# Mutating a minibinder against a sea urchin C2 domain-containing protein

The target is a C2 domain-containing protein from Euechinoidea.

Target sequence: MITGNLGRLLISLAYLPSLERLSCVILRAKDVKCEKGTNVSSLETYVKVTLMCGVDKVKSRKTAIIRGTDNPVYTESLCFVVPMSYIDETSLVIQLTQHAQLKKDKILGQVILGPYIYTQGSAISHWGKMLARREAAKQWHNLYL

Starting binder sequence: DPEARALANEAYQLALILHAGEEPNPKVERRFKRVMARYGDVIRRKGLTPDSEAMGVIFRLYRDYRSR

The two are predicted to dock like this:
């Protein structure tokens, strides 16, 4: 797998069945590639996480906007209610997004975490560790479009 | 109980942040301790049984954070 030139995102992933909580801690990003023509000093980014059930979008949550850096630190937990009976059909679409005031926000890069059918490579091993151990697992992910 | 469950979830999210972080985070740690105290108060006031699985996970996350 080619290391993406769109940056990397550090994510901790955890599932706690007794609370029915699927949790995604968005820690920080590194080497984010902003839209052509954007100065890093004016760059505004956030991370949007969308809970999917199969191919259907269920719910989205966003981090706060971090400004002025292509190495943003978010340190936010985004959590979703996911009953145990649905976890095998669940995935997270995680999108590093550039905020824009006068036009649509732009996805700078993304990664999908979930079962193999909805994700790729190293992301599926992260999902597997989360499910197998019921422990929080932290991993860097390359971002793609 | 919705109140106890909400506090347990808040404590869990804070513990996850502490555990995932690379540096001490006193602000989040203080919030975590306050939320845990409130959880205990609700359990005692309402005569509830604590969620032992959730509490076990939460305390393990916090202990791992503290041991660094």
């Amino acid at each position: 797998m080619i290391t993406g030139n769109l940056g990397r995102l550090l994510i901790s992933l955890a599932y706690l069945p007794s609370l029915e909580r699927l949790s995604c801690v968005i820690l920080r990003a590194k080497d984010v590639k902003c839209e052509k023509g954007t100065n890093v000093s004016s760059l505004e980014t956030y991370v949007k996480v969308t809970l999917m059930c199969g191919v259907d979008k269920v719910k989205s949550r966003k981090t706060a906007i971090i400004r002025g850096t292509d190495n943003p630190v978010y340190t936010e937990s985004l959590c979703f209610v996911v009953p145990m009976s649905y976890i095998d059909e669940t995935s997270l679409v995680i999108q590093l997004t550039q905020h824009a005031q006068l036009k649509k926000d732009k996805i700078l890069g993304q990664v999908i975490l979930g079962p193999y059918i909805y994700t790729q490579g190293s992301a599926i091993s992260h999902w597997g560790k989360m499910l197998a151990r019921r422990e929080a697992a932290k991993q860097w992910h390359n971002l793609y479009l | 109980d919705p109140e106890a469950r909400a506090l347990a979830n808040e404590a869990y999210q804070l513990a996850l942040i502490l555990h995932a972080g690379e540096e001490p985070n006193p602000k989040v740690e203080r919030r975590f301790k306050r939320v845990m105290a409130r959880y205990g108060d609700v359990i005692r006031r309402k005569g509830l049984t604590p969620d032992s699985e959730a509490m076990g996970v939460i305390f393990r996350l916090y202990r791992d954070y503290r041991s660094r």

All structures and binding outcomes described here are computed predictions, and none comes from an experiment.

## 1. Mutant p.Leu16Gln + p.Glu53Leu

The pair p.Leu16Gln + p.Glu53Leu is predicted to make the binder far less sticky toward the target. In the starting design, Leu16 of helix 1 rests on target Ala14, while Glu53 of helix 3 lies against target Leu16 and Ser18 and forms a salt bridge with target Arg134. The mutant has no reliable pose. Either putting an amide in a nonpolar contact or removing the salt bridge could be responsible. The starting design remains the parent sequence, the best so far and the basis for the next mutant.

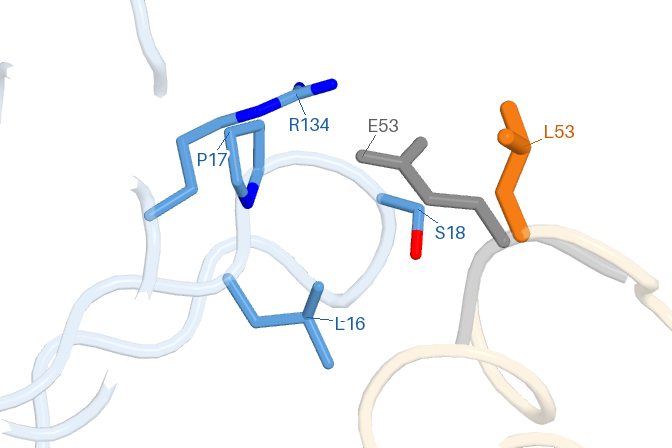
The p.Glu53Leu mutation overlaid on the parent's pose near target Leu16, Ser18 and Arg134, with the old side chain gray, the new one orange and target residues blue. Throughout, dashed lines are the polar contacts of just the one model drawn; the text counts only contacts that most of the models share.

## 2. Mutant p.Tyr12Asn + p.Gln13Asn

For the p.Tyr12Asn + p.Gln13Asn mutant, predicted affinity is about maintained. Both side chains, on helix 1, become shorter. Tyr12 covers target Leu16, Leu19 and Arg21, whereas Asn12 reaches only target Leu16. Asn13 retains Gln13's hydrogen bond to target Ser77, but not its bond to Ser23 or its contact with Cys79.

Elsewhere, binder Arg5 leaves target Ser18, Leu19 and the like-charged Arg21. Target Glu135 gains a salt bridge with binder Arg60, although binder Asp64 also comes close. These gains and losses may cancel. The parent sequence is retained.

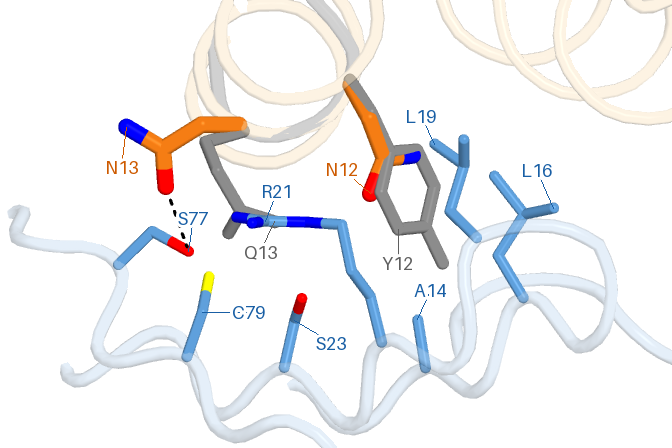
The p.Tyr12Asn and p.Gln13Asn mutations beside target Leu16, Leu19, Arg21, Ser23, Ser77 and Cys79.

## 3. Mutant p.Arg5Met + p.Leu16Phe

The p.Arg5Met + p.Leu16Phe mutant shows much poorer predicted binding, with no dependable placement on the target. Methionine cannot make the hydrogen bonds that Arg5, in helix 1, donates to the backbone of target Ser18 and Leu19. Those bonds may be dispensable, since mutant 2 loses Arg5's contacts without a net penalty. Crowding of the phenylalanine ring against target Ala14 is therefore plausible, though untested alone. Neither mutation is kept.

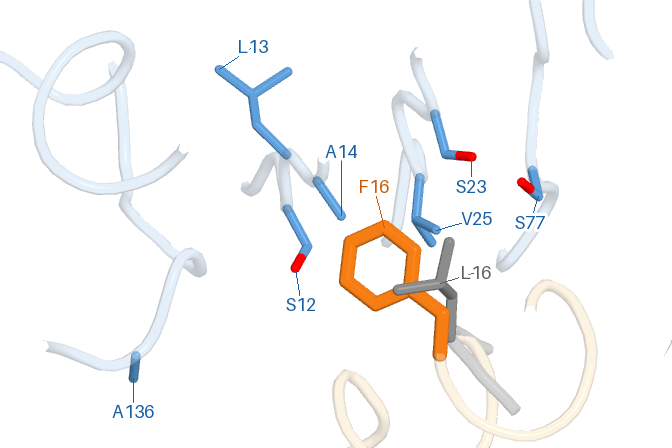
The p.Leu16Phe mutation among target Ser12, Ala14, Ser23 and Val25.

## 4. Mutant p.Ala20Gly

Introducing p.Ala20Gly raises the binder's predicted affinity. Ala20, in helix 1, sets its methyl group against Val25 and Leu27 on the target's strands. Glycine gives up this packing but preserves the backbone hydrogen bond to target Lys138, and binder Asp64 moves near the like-charged target Glu135. These contacts do not explain the gain, though they suggest that the methyl group is optional. This mutant becomes the parent sequence.

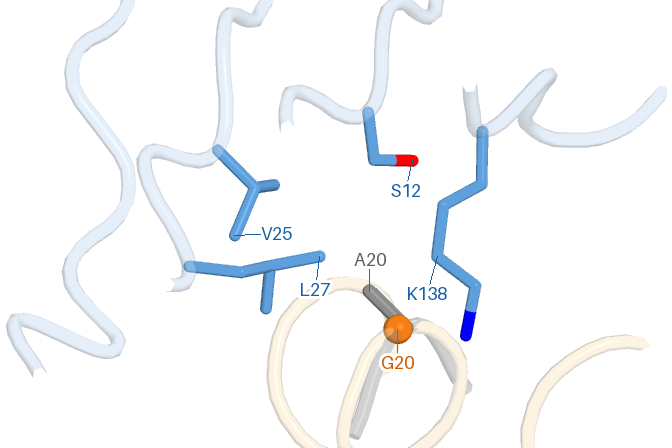
The p.Ala20Gly mutation facing target Val25, Leu27 and Lys138.

## 5. Mutant p.Gly21Asp + p.Ala54Gly

The predicted effect of p.Gly21Asp + p.Ala54Gly is much weaker binding. In the parent sequence, Gly21 lies in a loop and only grazes target Leu27 and Lys138, while Ala54 of helix 3 sits against target Leu19. No convincing complex emerges for the mutant. Aspartate may restrict a turn that suits glycine, and glycine at 54 removes a nonpolar contact and may loosen the helix. Both mutations are dropped.

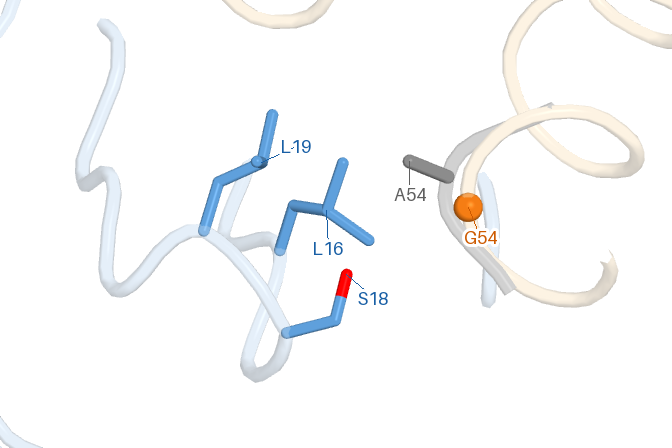
The p.Ala54Gly mutation overlaid on the parent's pose near target Leu16, Ser18 and Leu19.

## 6. Mutant p.Ala54Phe

Given p.Ala54Phe, the mutant is expected to fall far short of the parent sequence in binding. The small contact between binder Ala54 and target Leu19 gives way to an uncertain pose. Phenylalanine is a reasonable chemical partner for leucine, so the likelier problem is space: helix 3 seems to approach the target too closely to admit a ring. Ala54 stays.

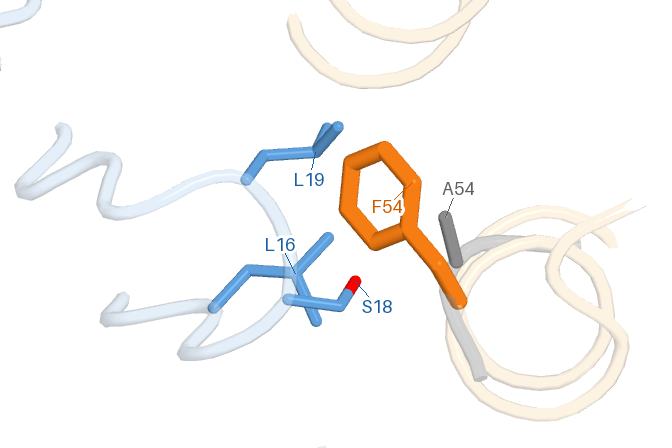
The p.Ala54Phe mutation overlaid on the parent's pose beside target Leu16, Ser18 and Leu19.

## 7. Mutant p.Ile17Val + p.Arg60Val

With p.Ile17Val + p.Arg60Val, the modelled binder becomes far less sticky toward the target and cannot be placed reliably. Ile17 of helix 1 leans on target Ser77, and Arg60 of helix 3 just brushes target Arg134 and Glu135. Valine shortens the first side chain and strips the charge from the second. It also favors helices less than arginine does, so the cost could involve the binder's fold as well as its contacts. The parent sequence is unchanged.

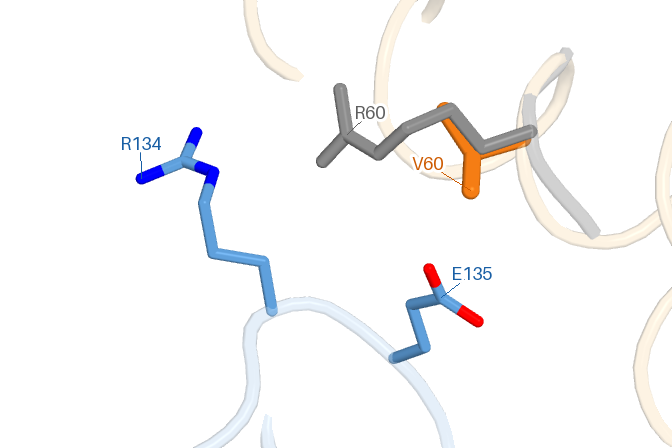
The p.Arg60Val mutation overlaid on the parent's pose near target Arg134 and Glu135.

## 8. Mutant p.Asn9Met + p.Ala54Met

The computed affinity of the p.Asn9Met + p.Ala54Met mutant drops sharply, and its pose is unresolved. Asn9, in helix 1, touches and hydrogen-bonds to target Arg21, a polar role that methionine fills poorly. At 54, methionine again adds bulk opposite target Leu19. Crowding there would agree with mutant 6, but this pair cannot separate the two effects. Neither is carried forward.

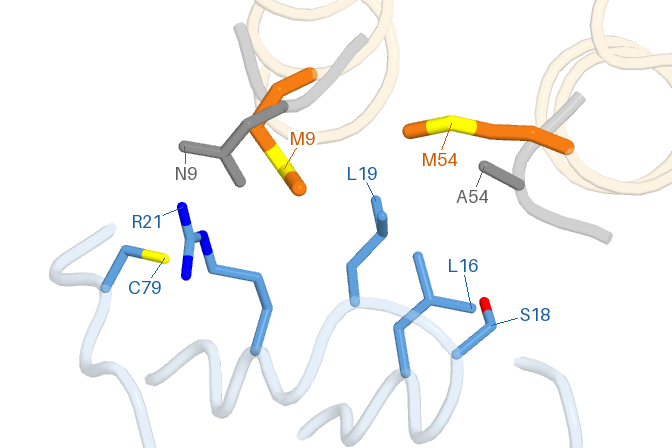
The p.Asn9Met and p.Ala54Met mutations near target Leu16, Ser18, Leu19 and Arg21.

## 9. Mutant p.Leu61Val + p.Asp64Tyr

The p.Leu61Val + p.Asp64Tyr mutant is predicted to show far poorer binding. Both helix 3 positions face Glu135 in a target loop, Leu61 lying against it and Asp64 bringing a like charge nearby. Tyrosine removes that charge, yet the mutant finds no credible pose. Any electrostatic relief may be outweighed by the ring's bulk or by valine's shorter, branched shape. The parent sequence stands.

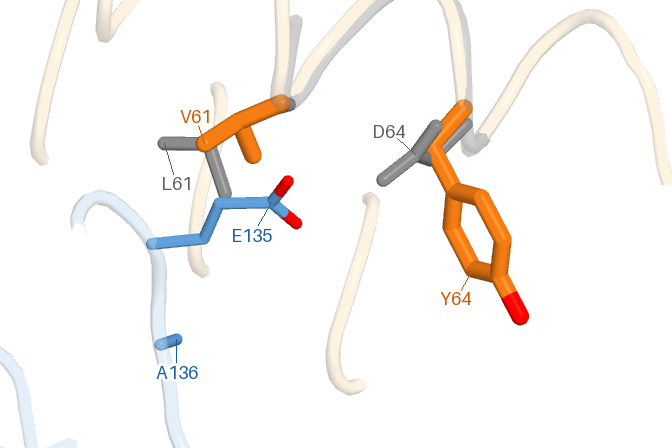
The p.Leu61Val and p.Asp64Tyr mutations overlaid on the parent's pose beside target Glu135 and Ala136.

## 10. Mutant p.Lys33Leu + p.Ser67Ala

Introducing p.Lys33Leu + p.Ser67Ala lifts the predicted affinity. Neither position 33 in helix 2 nor position 67 in helix 3 touches the target consistently, before or after, so the contacts offer no explanation. Leucine and alanine both suit helices and might steady the binder's fold. Both mutations join p.Ala20Gly in the parent sequence.

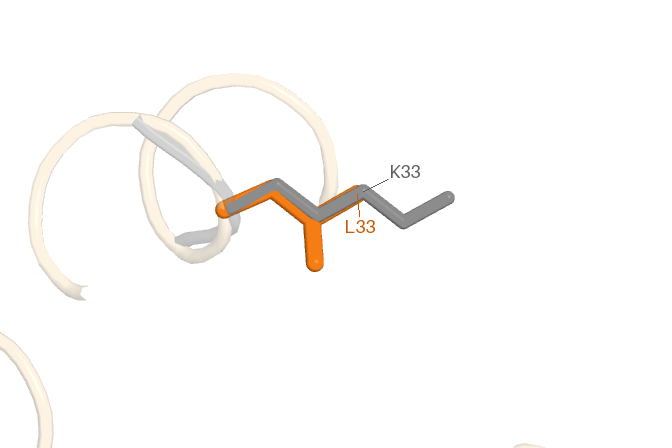
The p.Lys33Leu mutation, with no target residue close enough to be drawn.

## 11. Mutant p.Arg5Val + p.Gly20Ala

The computed effect of p.Arg5Val + p.Gly20Ala is stronger binding. Val5 only skims target Leu19 and lacks arginine's hydrogen bonds to the target backbone, but it also takes a positive charge away from target Arg21. The restored Ala20 again meets target Val25 and Leu27 and keeps the backbone bond to Lys138.

Since glycine is preferred at 20 in mutant 4, relief of repulsion at 5 is an appealing explanation, although p.Arg5Val is never tested alone. The parent sequence now carries Val5, Leu33 and Ala67, with alanine back at 20.

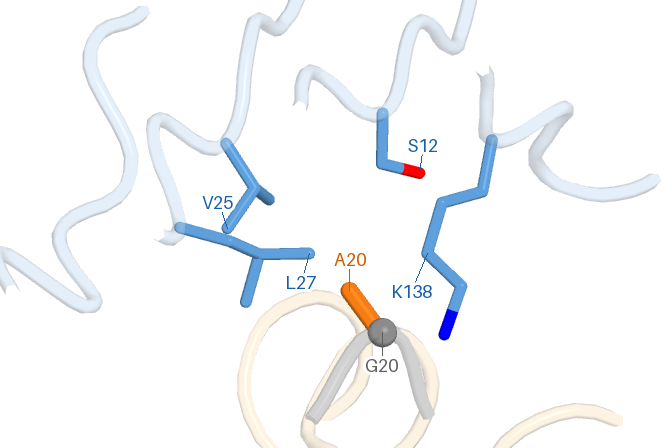
The p.Gly20Ala mutation opposite target Val25, Leu27 and Lys138.

## 12. Mutant p.Ala20Phe + p.Glu53Ala

Given p.Ala20Phe + p.Glu53Ala, binding is expected to lag far behind that of the parent sequence. Phe20 spreads across target Ser12, Leu27, Ala136, Ala137 and Lys138, but loses the Val25 contact and the backbone hydrogen bond. In the current parent, Glu53 lies on target Leu16 and Ser18 and hydrogen-bonds to the Ser18 backbone, whereas Ala53 hardly reaches Ser18. The ring's wider footprint apparently cannot compensate for the losses at both sites, and the pair is discarded.

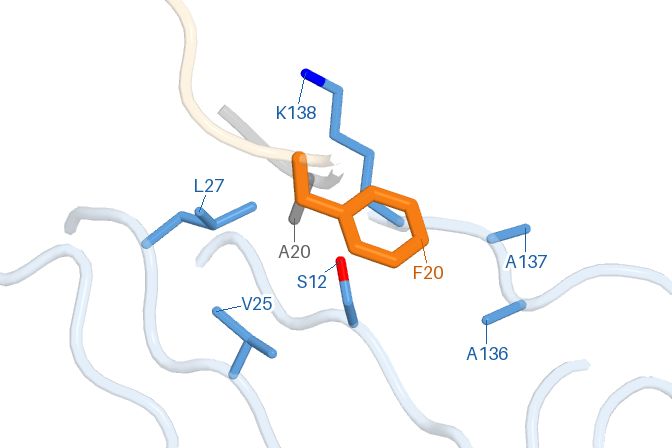
The p.Ala20Phe mutation among target Ser12, Val25, Leu27, Ala136, Ala137 and Lys138.

## 13. Mutant p.Ala20Val

In the model, p.Ala20Val renders the binder much less sticky toward the target. Valine keeps alanine's contacts with target Val25, Leu27 and Lys138 and adds Ser12. Across the interface, however, binder Glu53 loses its hydrogen bond to the backbone of target Ser18. A branched side chain in this tight spot may shift the whole binder, which would fit the tolerance for only glycine and alanine among the residues tried. Ala20 is retained.

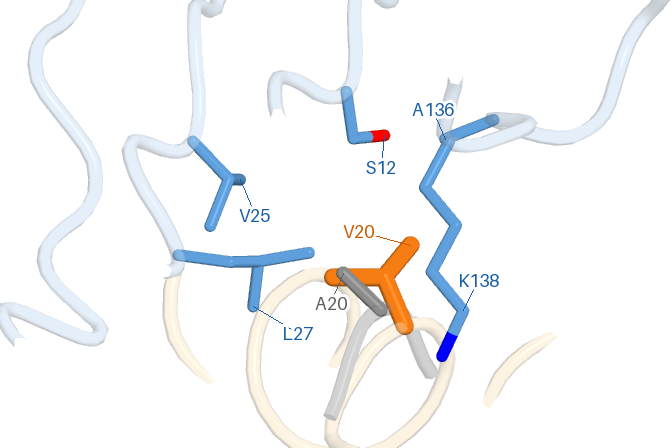
The p.Ala20Val mutation against target Ser12, Val25, Leu27 and Lys138.

## 14. Mutant p.Tyr12Phe

The p.Tyr12Phe mutant's predicted affinity decreases. Tyr12 rests on target Leu16 and Leu19, and phenylalanine, lacking only the hydroxyl, keeps those partners and adds target Ala14 and Arg21. The contacts therefore do not account for the decline. A polar group may be useful here, consistent with the tolerance of asparagine in mutant 2, but no specific hydrogen bond supports that idea. The parent sequence keeps tyrosine.

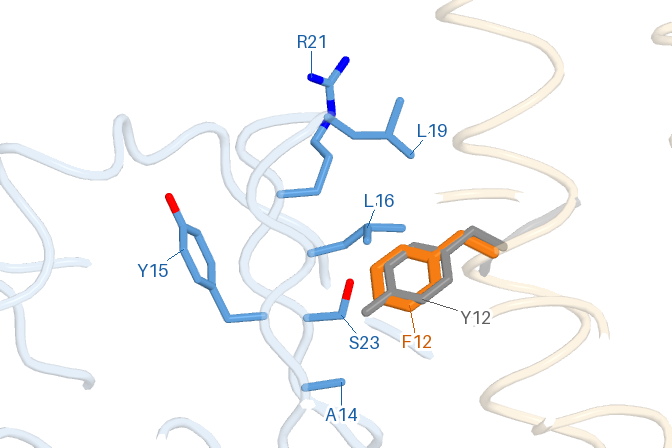
The p.Tyr12Phe mutation beside target Ala14, Leu16, Leu19 and Arg21.

## 15. Mutant p.Glu22Leu + p.Glu53Val

The p.Glu22Leu + p.Glu53Val mutant shows greatly reduced binding in the prediction. Glu22, in a binder loop, forms a salt bridge with target Arg28, while Leu22 makes only glancing contact with target Arg28 and Lys138. Val53 still touches target Ser18 but loses glutamate's backbone hydrogen bond and its contact with target Leu16. Each mutation removes a polar interaction that a hydrocarbon cannot replace, and either may contribute. Both glutamates stay.

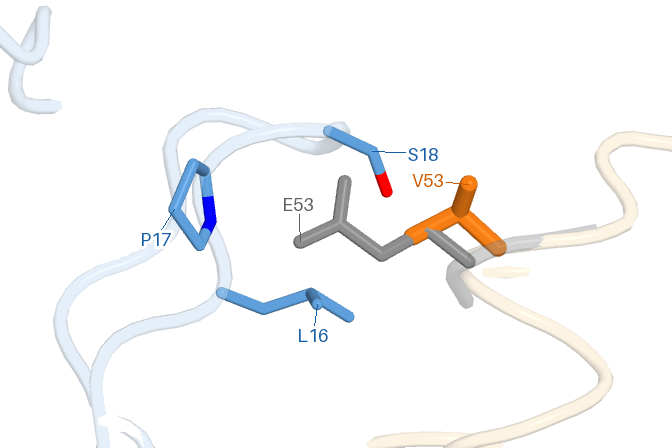
The p.Glu53Val mutation near target Leu16, Pro17 and Ser18.

## 16. Mutant p.Ala8Ser + p.Asn9His

Introducing p.Ala8Ser + p.Asn9His lowers the predicted affinity steeply. Serine at 8, in helix 1, loses alanine's contact with target Leu19. Asn9 now only leans on target Arg21, whereas His9 also hydrogen-bonds to it and reaches Leu19, and binder Tyr12 gains contact with Arg21.

Meanwhile, binder Asp51 and Glu53 lose their hydrogen bonds to target Ser18, and Glu53 leaves target Leu16. Gains along helix 1 seem to come at the expense of the grip around Ser18. The parent sequence is kept.

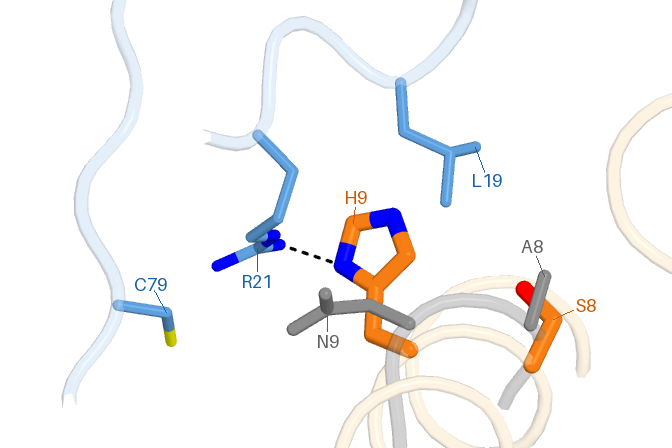
The p.Ala8Ser and p.Asn9His mutations near target Leu19, Arg21 and Cys79.

## 17. Mutant p.Tyr12Leu + p.Asp51Thr

With p.Tyr12Leu + p.Asp51Thr, binding is predicted to become much weaker. Leu12 holds target Leu16 but lets go of Leu19. In a binder loop, Thr51 fails to reproduce Asp51's hydrogen bond to target Ser18, and nearby Glu53 loses both its Ser18 backbone bond and its contact with target Leu16. As in mutant 16, the decline accompanies a loosening around Ser18, though neither mutation can be singled out. Neither is adopted.

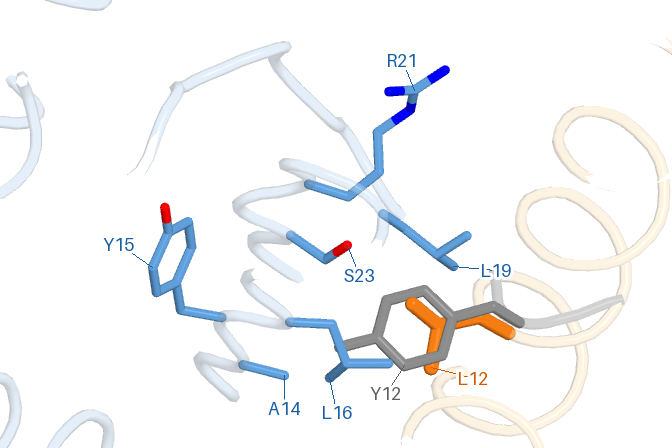
The p.Tyr12Leu mutation beside target Ala14, Leu16, Leu19 and Arg21.

## What the target asks of a binder

The best design is mutant 11, which differs from the start by p.Arg5Val + p.Lys33Leu + p.Ser67Ala. It is predicted to bind far better, with a confidently modelled interface.

Final binder sequence: DPEAVALANEAYQLALILHAGEEPNPKVERRFLRVMARYGDVIRRKGLTPDSEAMGVIFRLYRDYRAR

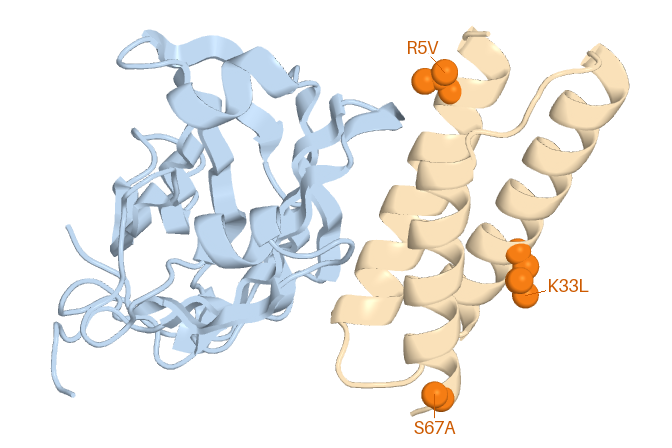
The final complex, with the target pale blue, the binder pale orange and the side chains that differ from the start as orange spheres.

The predictions favor a close nonpolar fit. Binder Ala8, Tyr12, Ala54 and Val57 surround target Leu16 and Leu19, while binder Leu16 and Ile17 meet target Ala14 and Ser77. The clearest preferences, from single mutations, are for alanine or glycine at 20, opposite target Val25 and Leu27, alanine over phenylalanine at 54, and tyrosine over phenylalanine at 12.

They also favor retaining the polar partners, although this evidence comes from paired mutations. Binder Asp51 and Glu53 hold target Ser18, Glu22 pairs with target Arg28, and Asn9 lies against target Arg21. An amide at binder position 13 reaches target Ser77, and the backbone at 20 bonds to target Lys138. An uncharged valine at 5 and helix-friendly residues at 33 and 67 accompany the predicted gains.

The changes to avoid are added bulk at 20 or 54, nonpolar replacements for the interface glutamates, and anything that loosens the hold on target Ser18. In these models, new contacts at one position are a poor bargain when they cost hydrogen bonds elsewhere.